Student: The surface this binder covers is a mix of loops and helices, with nonpolar side chains and several acidic ones. The target is a thioredoxin domain-containing protein from Planctomycetota, possibly just one domain of it.

Target sequence: MPRADRPDVKLEVIDEQGFAAALRRHRGKVVLVDFWATWCGPCVELFPHTVQLHRRLGDQGLAVISVSLDDPVDDRADVLEFLTHQDATFENFVSRYGAGTKSIEVFEIVDGAVPHFKLYDRHGKLQKTFASGSEGIDPAQIDLAVKALLKNM

Starting minibinder: NRLDLKDPDDKAAAKQLIRMIRALFMRIGELTPEEKALLFRLYMERDAVRQGEDRDRAAFERIFAETRALLERVEARQ

Predicted complex (target, then binder):
């Protein structure tokens, strides 16, 4: 597993307008968005699953986007280090607004908590949200939903 | 006596606690069931302190010390 910085792992700061633009760039693909943070233990535990989906299904029309709710200045190095360790070669962003309520509002993160996933169809329409609850997020349910949308043309 | 995240020492300590907890979650498969339960308790307690619900310095220092001890124990198991 790579342990050093990789030139193909990138991180940019994003707001709600940039997020909408990122979704438009992936029109034609199913898009899974992983909302996470380095301070969120369950997010860190789940993140390898997101990377696995990218590796297995990227050539079948899945695009993965990650959006970190870490601080875009103070935590940038930690976020990039984690993404590099994970070989996260898809599009990676950190919210301009950090962990505050503004991020929750503009990205519409239900329950106000990470981990949180959004799944968009090939037309850019939000089809499913996976939100944290008392029992957590079941990655098998993400897999089923992704595969179902990939079959739609 | 409360943490002040404008204080560089308090900010650095808070970040180090986050890094230790993250390191433990990345190694969760190496933890015993008792250690996993402890990790989740420390994570939840740290999250409560971080959000300002109770930024009691004594609570933070206890969580920090327990987290460090757990990480050292896991790391010592080569």
């Amino acid at each position: 597993m790579p342990r050093a910085d990789r030139p193909d792992v990138k991180l940019e700061v994003i707001d709600e307008q940039g997020f909408a633009a990122a979704l438009r760039r992936h029109r034609g693909k199913v898009v899974l968005v992983d909302f996470w943070a380095t301070w969120c233990g369950p997010c860190v535990e789940l993140f390898p699953h997101t990377v696995q989906l990218h590796r297995r299904l990227g050539d079948q029309g899945l695009a993965v986007i990650s959006v970190s709710l870490d601080d875009p200045v103070d935590d940038r190095a930690d976020v990039l280090e984690f993404l590099t360790h994970q070989d996260a070669t898809f599009e990676n962003f950190v919210s301009r607004y950090g962990a505050g309520t503004k991020s929750i509002e503009v990205f519409e993160i239900v329950d106000g908590a990470v981990p949180h996933f959004k799944l968009y169809d090939r037309h850019g329409k939000l089809q499913k949200t996976f939100a944290s609850g008392s029992e957590g997020i079941d990655p098998a349910q993400i897999d089923l939903a992704v595969k179902a949308l990939l079959k739609n043309m | 006596n409360r943490l002040d995240l404008k204080d560089p020492d308090d900010k650095a300590a808070a970040k180090q606690l986050i890094r230790m907890i993250r390191a433990l979650f990345m190694r969760i498969g190496e933890l015993t069931p008792e250690e996993k339960a402890l990790l989740f308790r420390l994570y939840m307690e740290r999250d409560a302190v971080r959000q300002g619900e109770d930024r009691d310095r004594a609570a933070f220092e206890r969580i920090f010390a327990e987290t460090r001890a757990l990480l050292e124990r896991v790391e010592a198991r080569q």

How does the binder sit on that surface?

Tutor: Its first helix runs along target residues including D74, D75, D78, T38, V44 and F82, while its second lies against the target's W39 to P42. All structures here are computed, and every statement about binding rests on a prediction, not a measurement. Each mutant is compared with the parent sequence, meaning the best design so far.

Student: What does R22->M do in the binder's first helix?

Tutor: It gives a better predicted binder and joins the parent sequence. Methionine rests against the target's T38, V44 and F82, as arginine did, and the binder gains contacts from I18 to T38 and from F25 to V44. This largely nonpolar patch probably prefers a flexible chain without a charged tip.

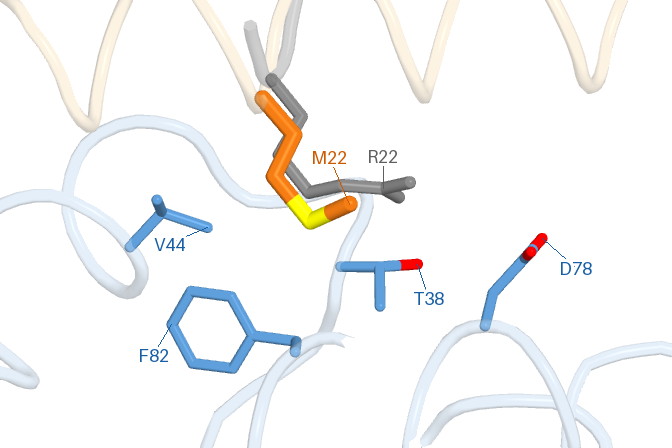
R22->M beside the target's T38, V44, D78 and F82, with the old side chain in gray, the new one in orange and target residues in blue. Throughout, dashed lines are the polar contacts of just the one model drawn; the discussion ignores those that don't recur across predictions.

Student: And R19->H, a turn earlier in that helix?

Tutor: Predicted affinity decreases, so R19 stays. Arginine lies against the target's D78 and forms a salt bridge with it, whereas histidine offers only a hydrogen bond. The binder's F25 also loses touch with the target's V44. Being shorter and mostly neutral, histidine is probably a weaker partner for the carboxylate.

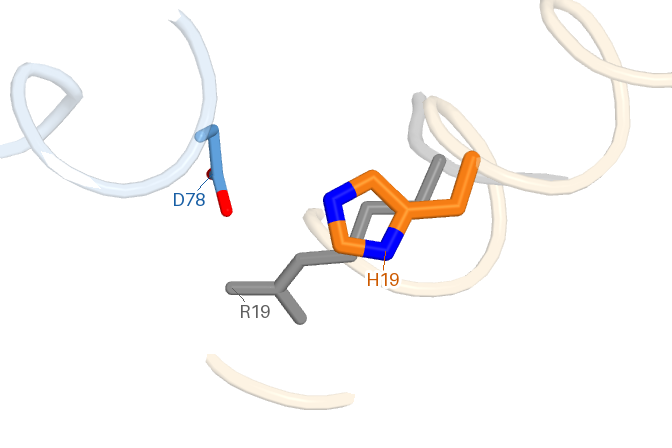
R19->H with the target's D78.

Student: What about M22->Q?

Tutor: That substitution is expected to reduce affinity. The mutant has no reliably placed complex, so I cannot describe glutamine's contacts. It is close to methionine in size, but its polar amide may be a poor match for the target's T38, V44 and F82. M22 is kept.

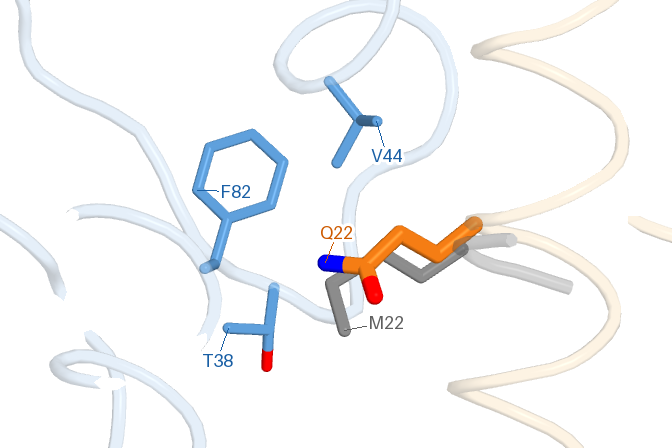
M22->Q near the target's T38, V44 and F82.

Student: How does K11->R fare, early in the first helix?

Tutor: Predicted affinity is essentially unchanged, and the parent sequence keeps lysine. K11 leans on the target's D74 and makes a salt bridge, while arginine only grazes it. Keeping the positive charge may be enough, or this contact may matter little.

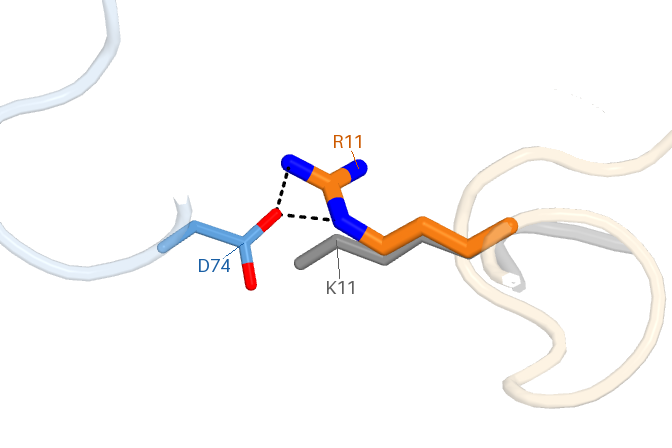
K11->R with the target's D74.

Student: What happens with F25->L, further along that helix?

Tutor: The mutant is a much poorer predicted binder, so F25 remains. Phenylalanine covers the target's G41 and V44, and with leucine the binder's position becomes uncertain. Glycine has no side chain, which leaves a stretch of backbone that a flat ring can lie on. Leucine is also hydrophobic, but probably cannot cover it as well.

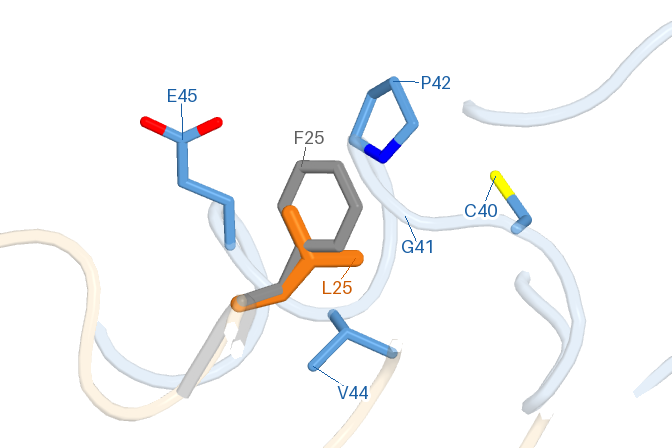
F25->L laid onto the parent's pose, with the target's C40, G41, P42, V44 and E45.

Student: And K15->H, also in the first helix?

Tutor: Predicted affinity decreases sharply, and lysine stays. K15 donates a hydrogen bond to the backbone of the target's D74 and forms salt bridges with D75 and D78. No dependable binding arrangement emerges with histidine, which likely lacks both the reach and the steady charge for this acidic cluster.

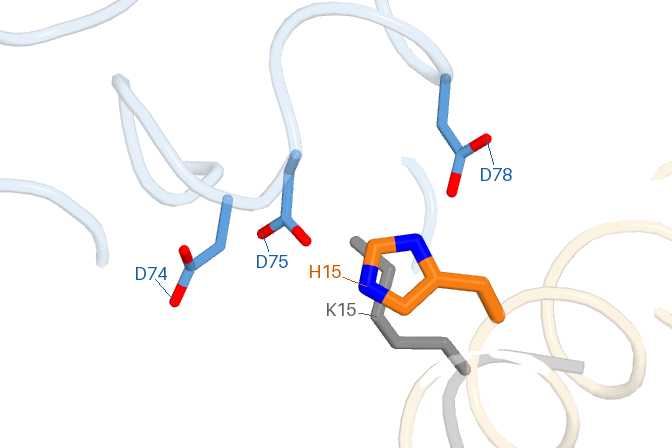
K15->H near the target's D74, D75 and D78.

Student: In the binder's second helix, what does Y43->K do?

Tutor: It is expected to reduce affinity greatly and is not carried forward. Tyrosine lies over the target's C40, G41 and P42, while the lysine mutant cannot be placed with confidence. Aromatic rings stack well on proline and exposed backbone, and a thin, charged chain is probably a poor replacement on this uncharged stretch.

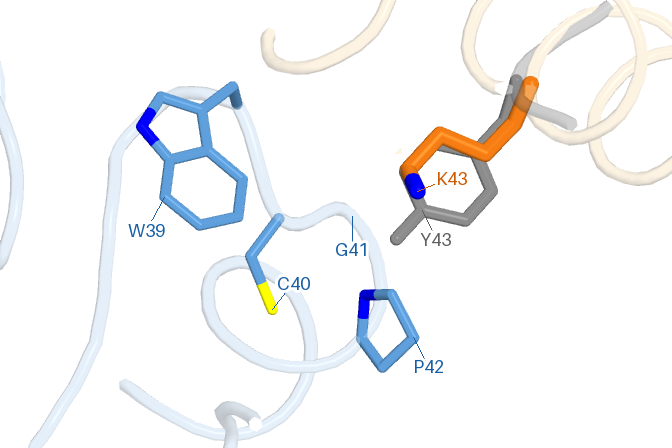
Y43->K laid onto the parent's pose, with the target's W39, C40, G41 and P42.

Student: Back at binder position 15, what about K15->M?

Tutor: This is a far poorer predicted binder, so K15 stays. Its placement on the target is unresolved. Methionine resembles lysine in shape, but can make neither the salt bridges to the target's D75 and D78 nor the hydrogen bond to the D74 backbone. Taken with histidine, this suggests that the charged amino group is what matters.

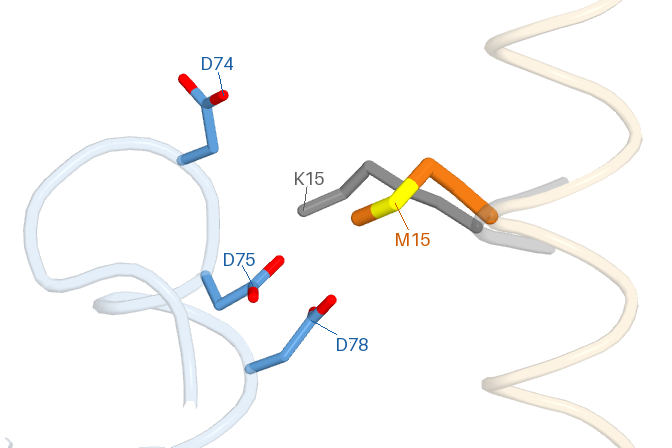
K15->M near the target's D74, D75 and D78.

Student: How about M22->I?

Tutor: Predicted affinity decreases steeply, and methionine is retained. There is no trustworthy model of how isoleucine meets the target's T38, V44 and F82. It is nonpolar, but shorter and branched next to the backbone. Alongside the arginine and glutamine results, I infer that this site wants reach and flexibility as well as hydrophobicity.

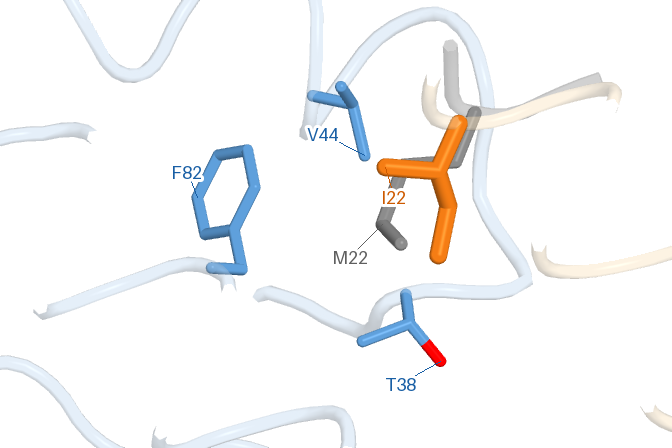
M22->I near the target's T38, V44 and F82.

Student: What comes of F40->Y in the second helix?

Tutor: It is expected to enhance affinity, and Y40 enters the parent sequence. Phenylalanine has no consistent contact with the target, but tyrosine hydrogen-bonds to the target's E45. The side chains differ only by a hydroxyl, a good donor for a carboxylate, so that bond is the likely source of the gain.

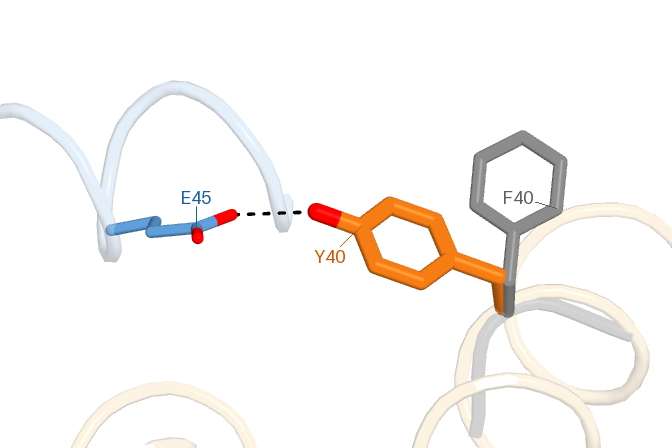
F40->Y with the target's E45.

Student: And R46->F, in the same helix?

Tutor: Predicted affinity increases, so F46 is carried forward. Arginine rests on the target's W39 and hydrogen-bonds to its backbone, yet phenylalanine only brushes that residue. The binder's R19 also stops packing against the target's D78. A ring is a plausible neighbor for tryptophan, but these contacts do not explain the improvement.

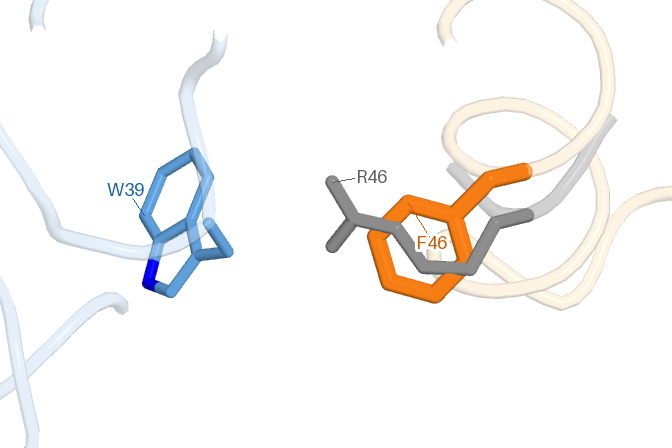
R46->F with the target's W39.

Student: What does Y40->W do in the binder?

Tutor: It makes a poorer predicted binder, and tyrosine stays. Tryptophan settles against the target's P42, but the hydrogen bond to E45 is gone. Its ring NH sits differently from tyrosine's hydroxyl, and the new packing apparently does not make up for the loss.

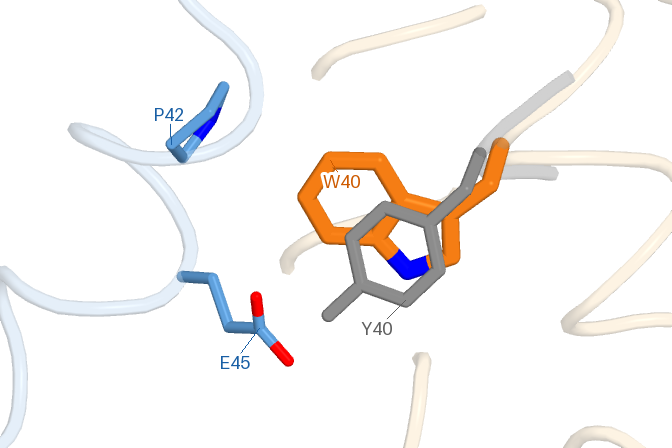
Y40->W with the target's P42 and E45.

Student: And Y40->L?

Tutor: Expect a large reduction in affinity, which leaves Y40 in place. Leucine cannot hydrogen-bond to the target's E45 and finds no other lasting contact. The drop is greater than with tryptophan, hinting that a large ring is useful here even without that bond.

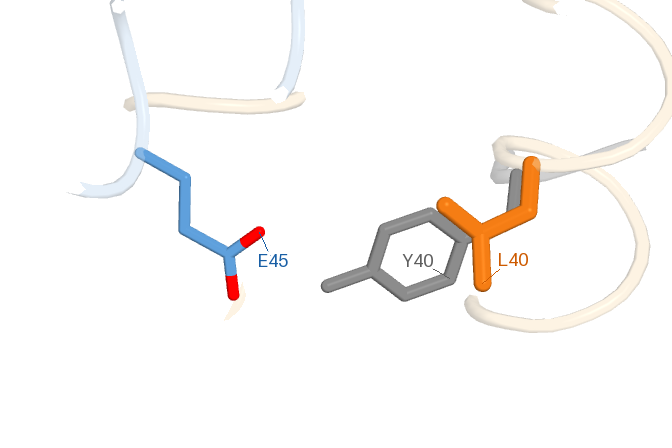
Y40->L with the target's E45.

Student: How does K11->R fare in the current parent sequence, with Y40 and F46 present?

Tutor: Again, predicted affinity stays about level, so K11 is kept. As before, lysine's packing and salt bridge with the target's D74 give way to a glancing touch. The substitutions in the second helix do not seem to alter this position's tolerance.

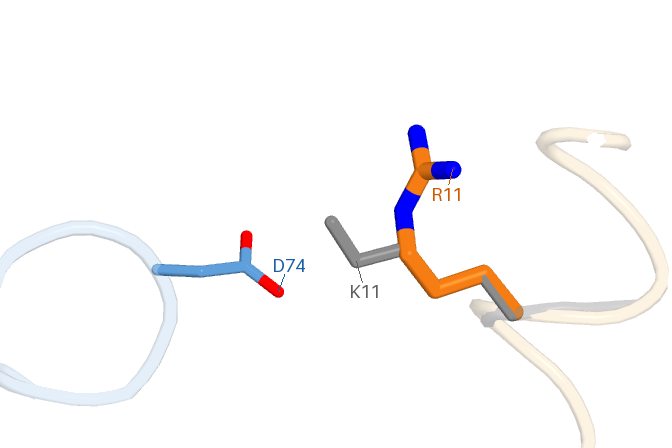
K11->R in the updated parent sequence, with the target's D74.

Student: What about R50->K, late in the second helix?

Tutor: Predicted affinity decreases, and arginine remains. R50 lies against the target's W39, which lysine hardly reaches. Both are positive, so the difference probably comes from shape: arginine is longer, and its flat guanidinium group can stack on an indole ring.

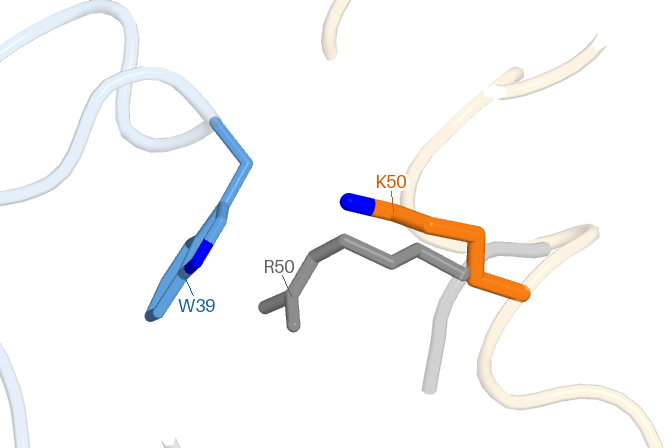
R50->K with the target's W39.

Student: What happens with Y40->V in the binder?

Tutor: The result is a much poorer predicted binder, so the parent sequence is unchanged. Valine loses the hydrogen bond to the target's E45 and, like leucine, makes no stable contact in its place. It is short and less suited to helices, although the leucine result suggests that losing the ring and hydroxyl is damaging enough.

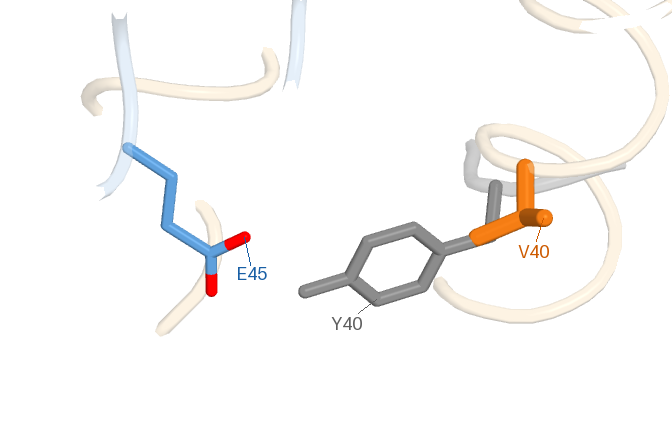
Y40->V with the target's E45.

Student: And F25->S in the first helix?

Tutor: That is expected to reduce affinity severely, and phenylalanine stays. In this parent, F25 spans the target's G41, V44 and E45, whereas serine touches only V44. The hydrogen bond from the binder's Y40 to E45 disappears too. Together with the leucine mutant, this points to a need for the broad ring, which may also help hold its neighbors in position.

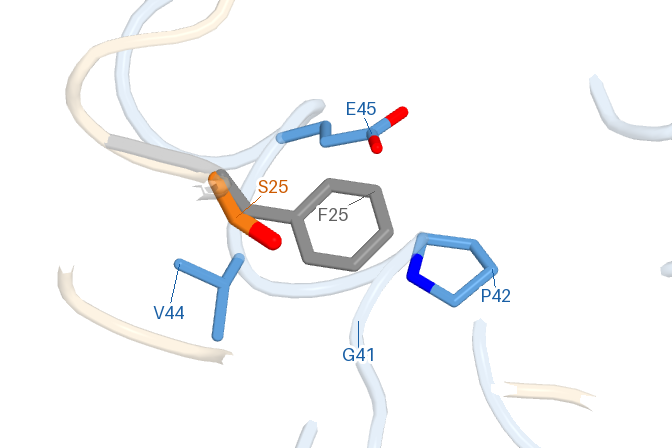
F25->S with the target's G41, P42, V44 and E45.

Student: What does I18->K do in that helix?

Tutor: Predicted affinity increases, and K18 joins the parent sequence. Isoleucine packs against the target's T38 and W39. Lysine preserves that packing, adds a hydrogen bond to T38 and forms salt bridges with D75 and D78. The binder's F46 now rests on W39 as well. Lysine seems suited to this border, with its carbon chain on the nonpolar surface and its charge among the acids.

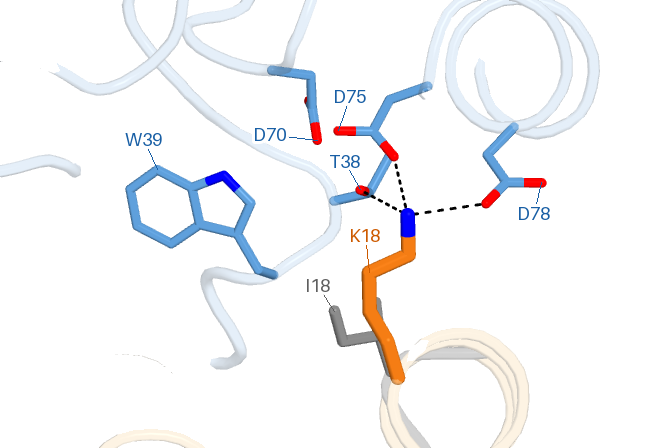
I18->K with the target's T38, W39, D70, D75 and D78.

Student: Which design comes out best overall?

Tutor: The one carrying R22->M, F40->Y, R46->F and I18->K. It is a far better predicted binder than the starting design, and its interface is modelled with confidence.

Final sequence: NRLDLKDPDDKAAAKQLKRMIMALFMRIGELTPEEKALLYRLYMEFDAVRQGEDRDRAAFERIFAETRALLERVEARQ

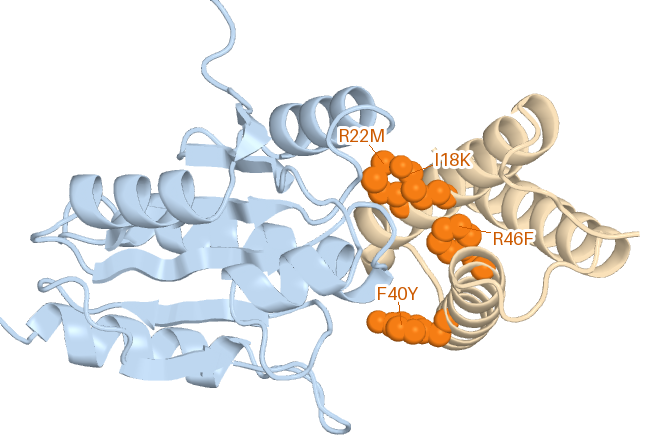
The whole final complex, with the target in pale blue, the binder in pale orange and the side chains that differ from the start as orange spheres.

Student: So what does this target want from a binder?

Tutor: The predictions favor long, positive side chains facing the target's D74, D75 and D78. The binder's K15, K18 and R19 supply them, while position 11 accepts lysine or arginine. Beside that acidic patch, they favor a flexible, nonpolar methionine at binder position 22, against the target's T38, V44 and F82.

They also favor aromatic rings over the target's C40 to V44, provided by the binder's F25 and Y43, and a tyrosine at binder position 40 to hydrogen-bond with the target's E45. Next to the target's W39, the binder does best with arginine at 50 and, for less clear reasons, phenylalanine at 46.

They argue against removing the charge at binder positions 15 or 19, putting a polar or branched side chain at 22, shortening R50 to lysine, or giving up the rings at 25, 40 and 43.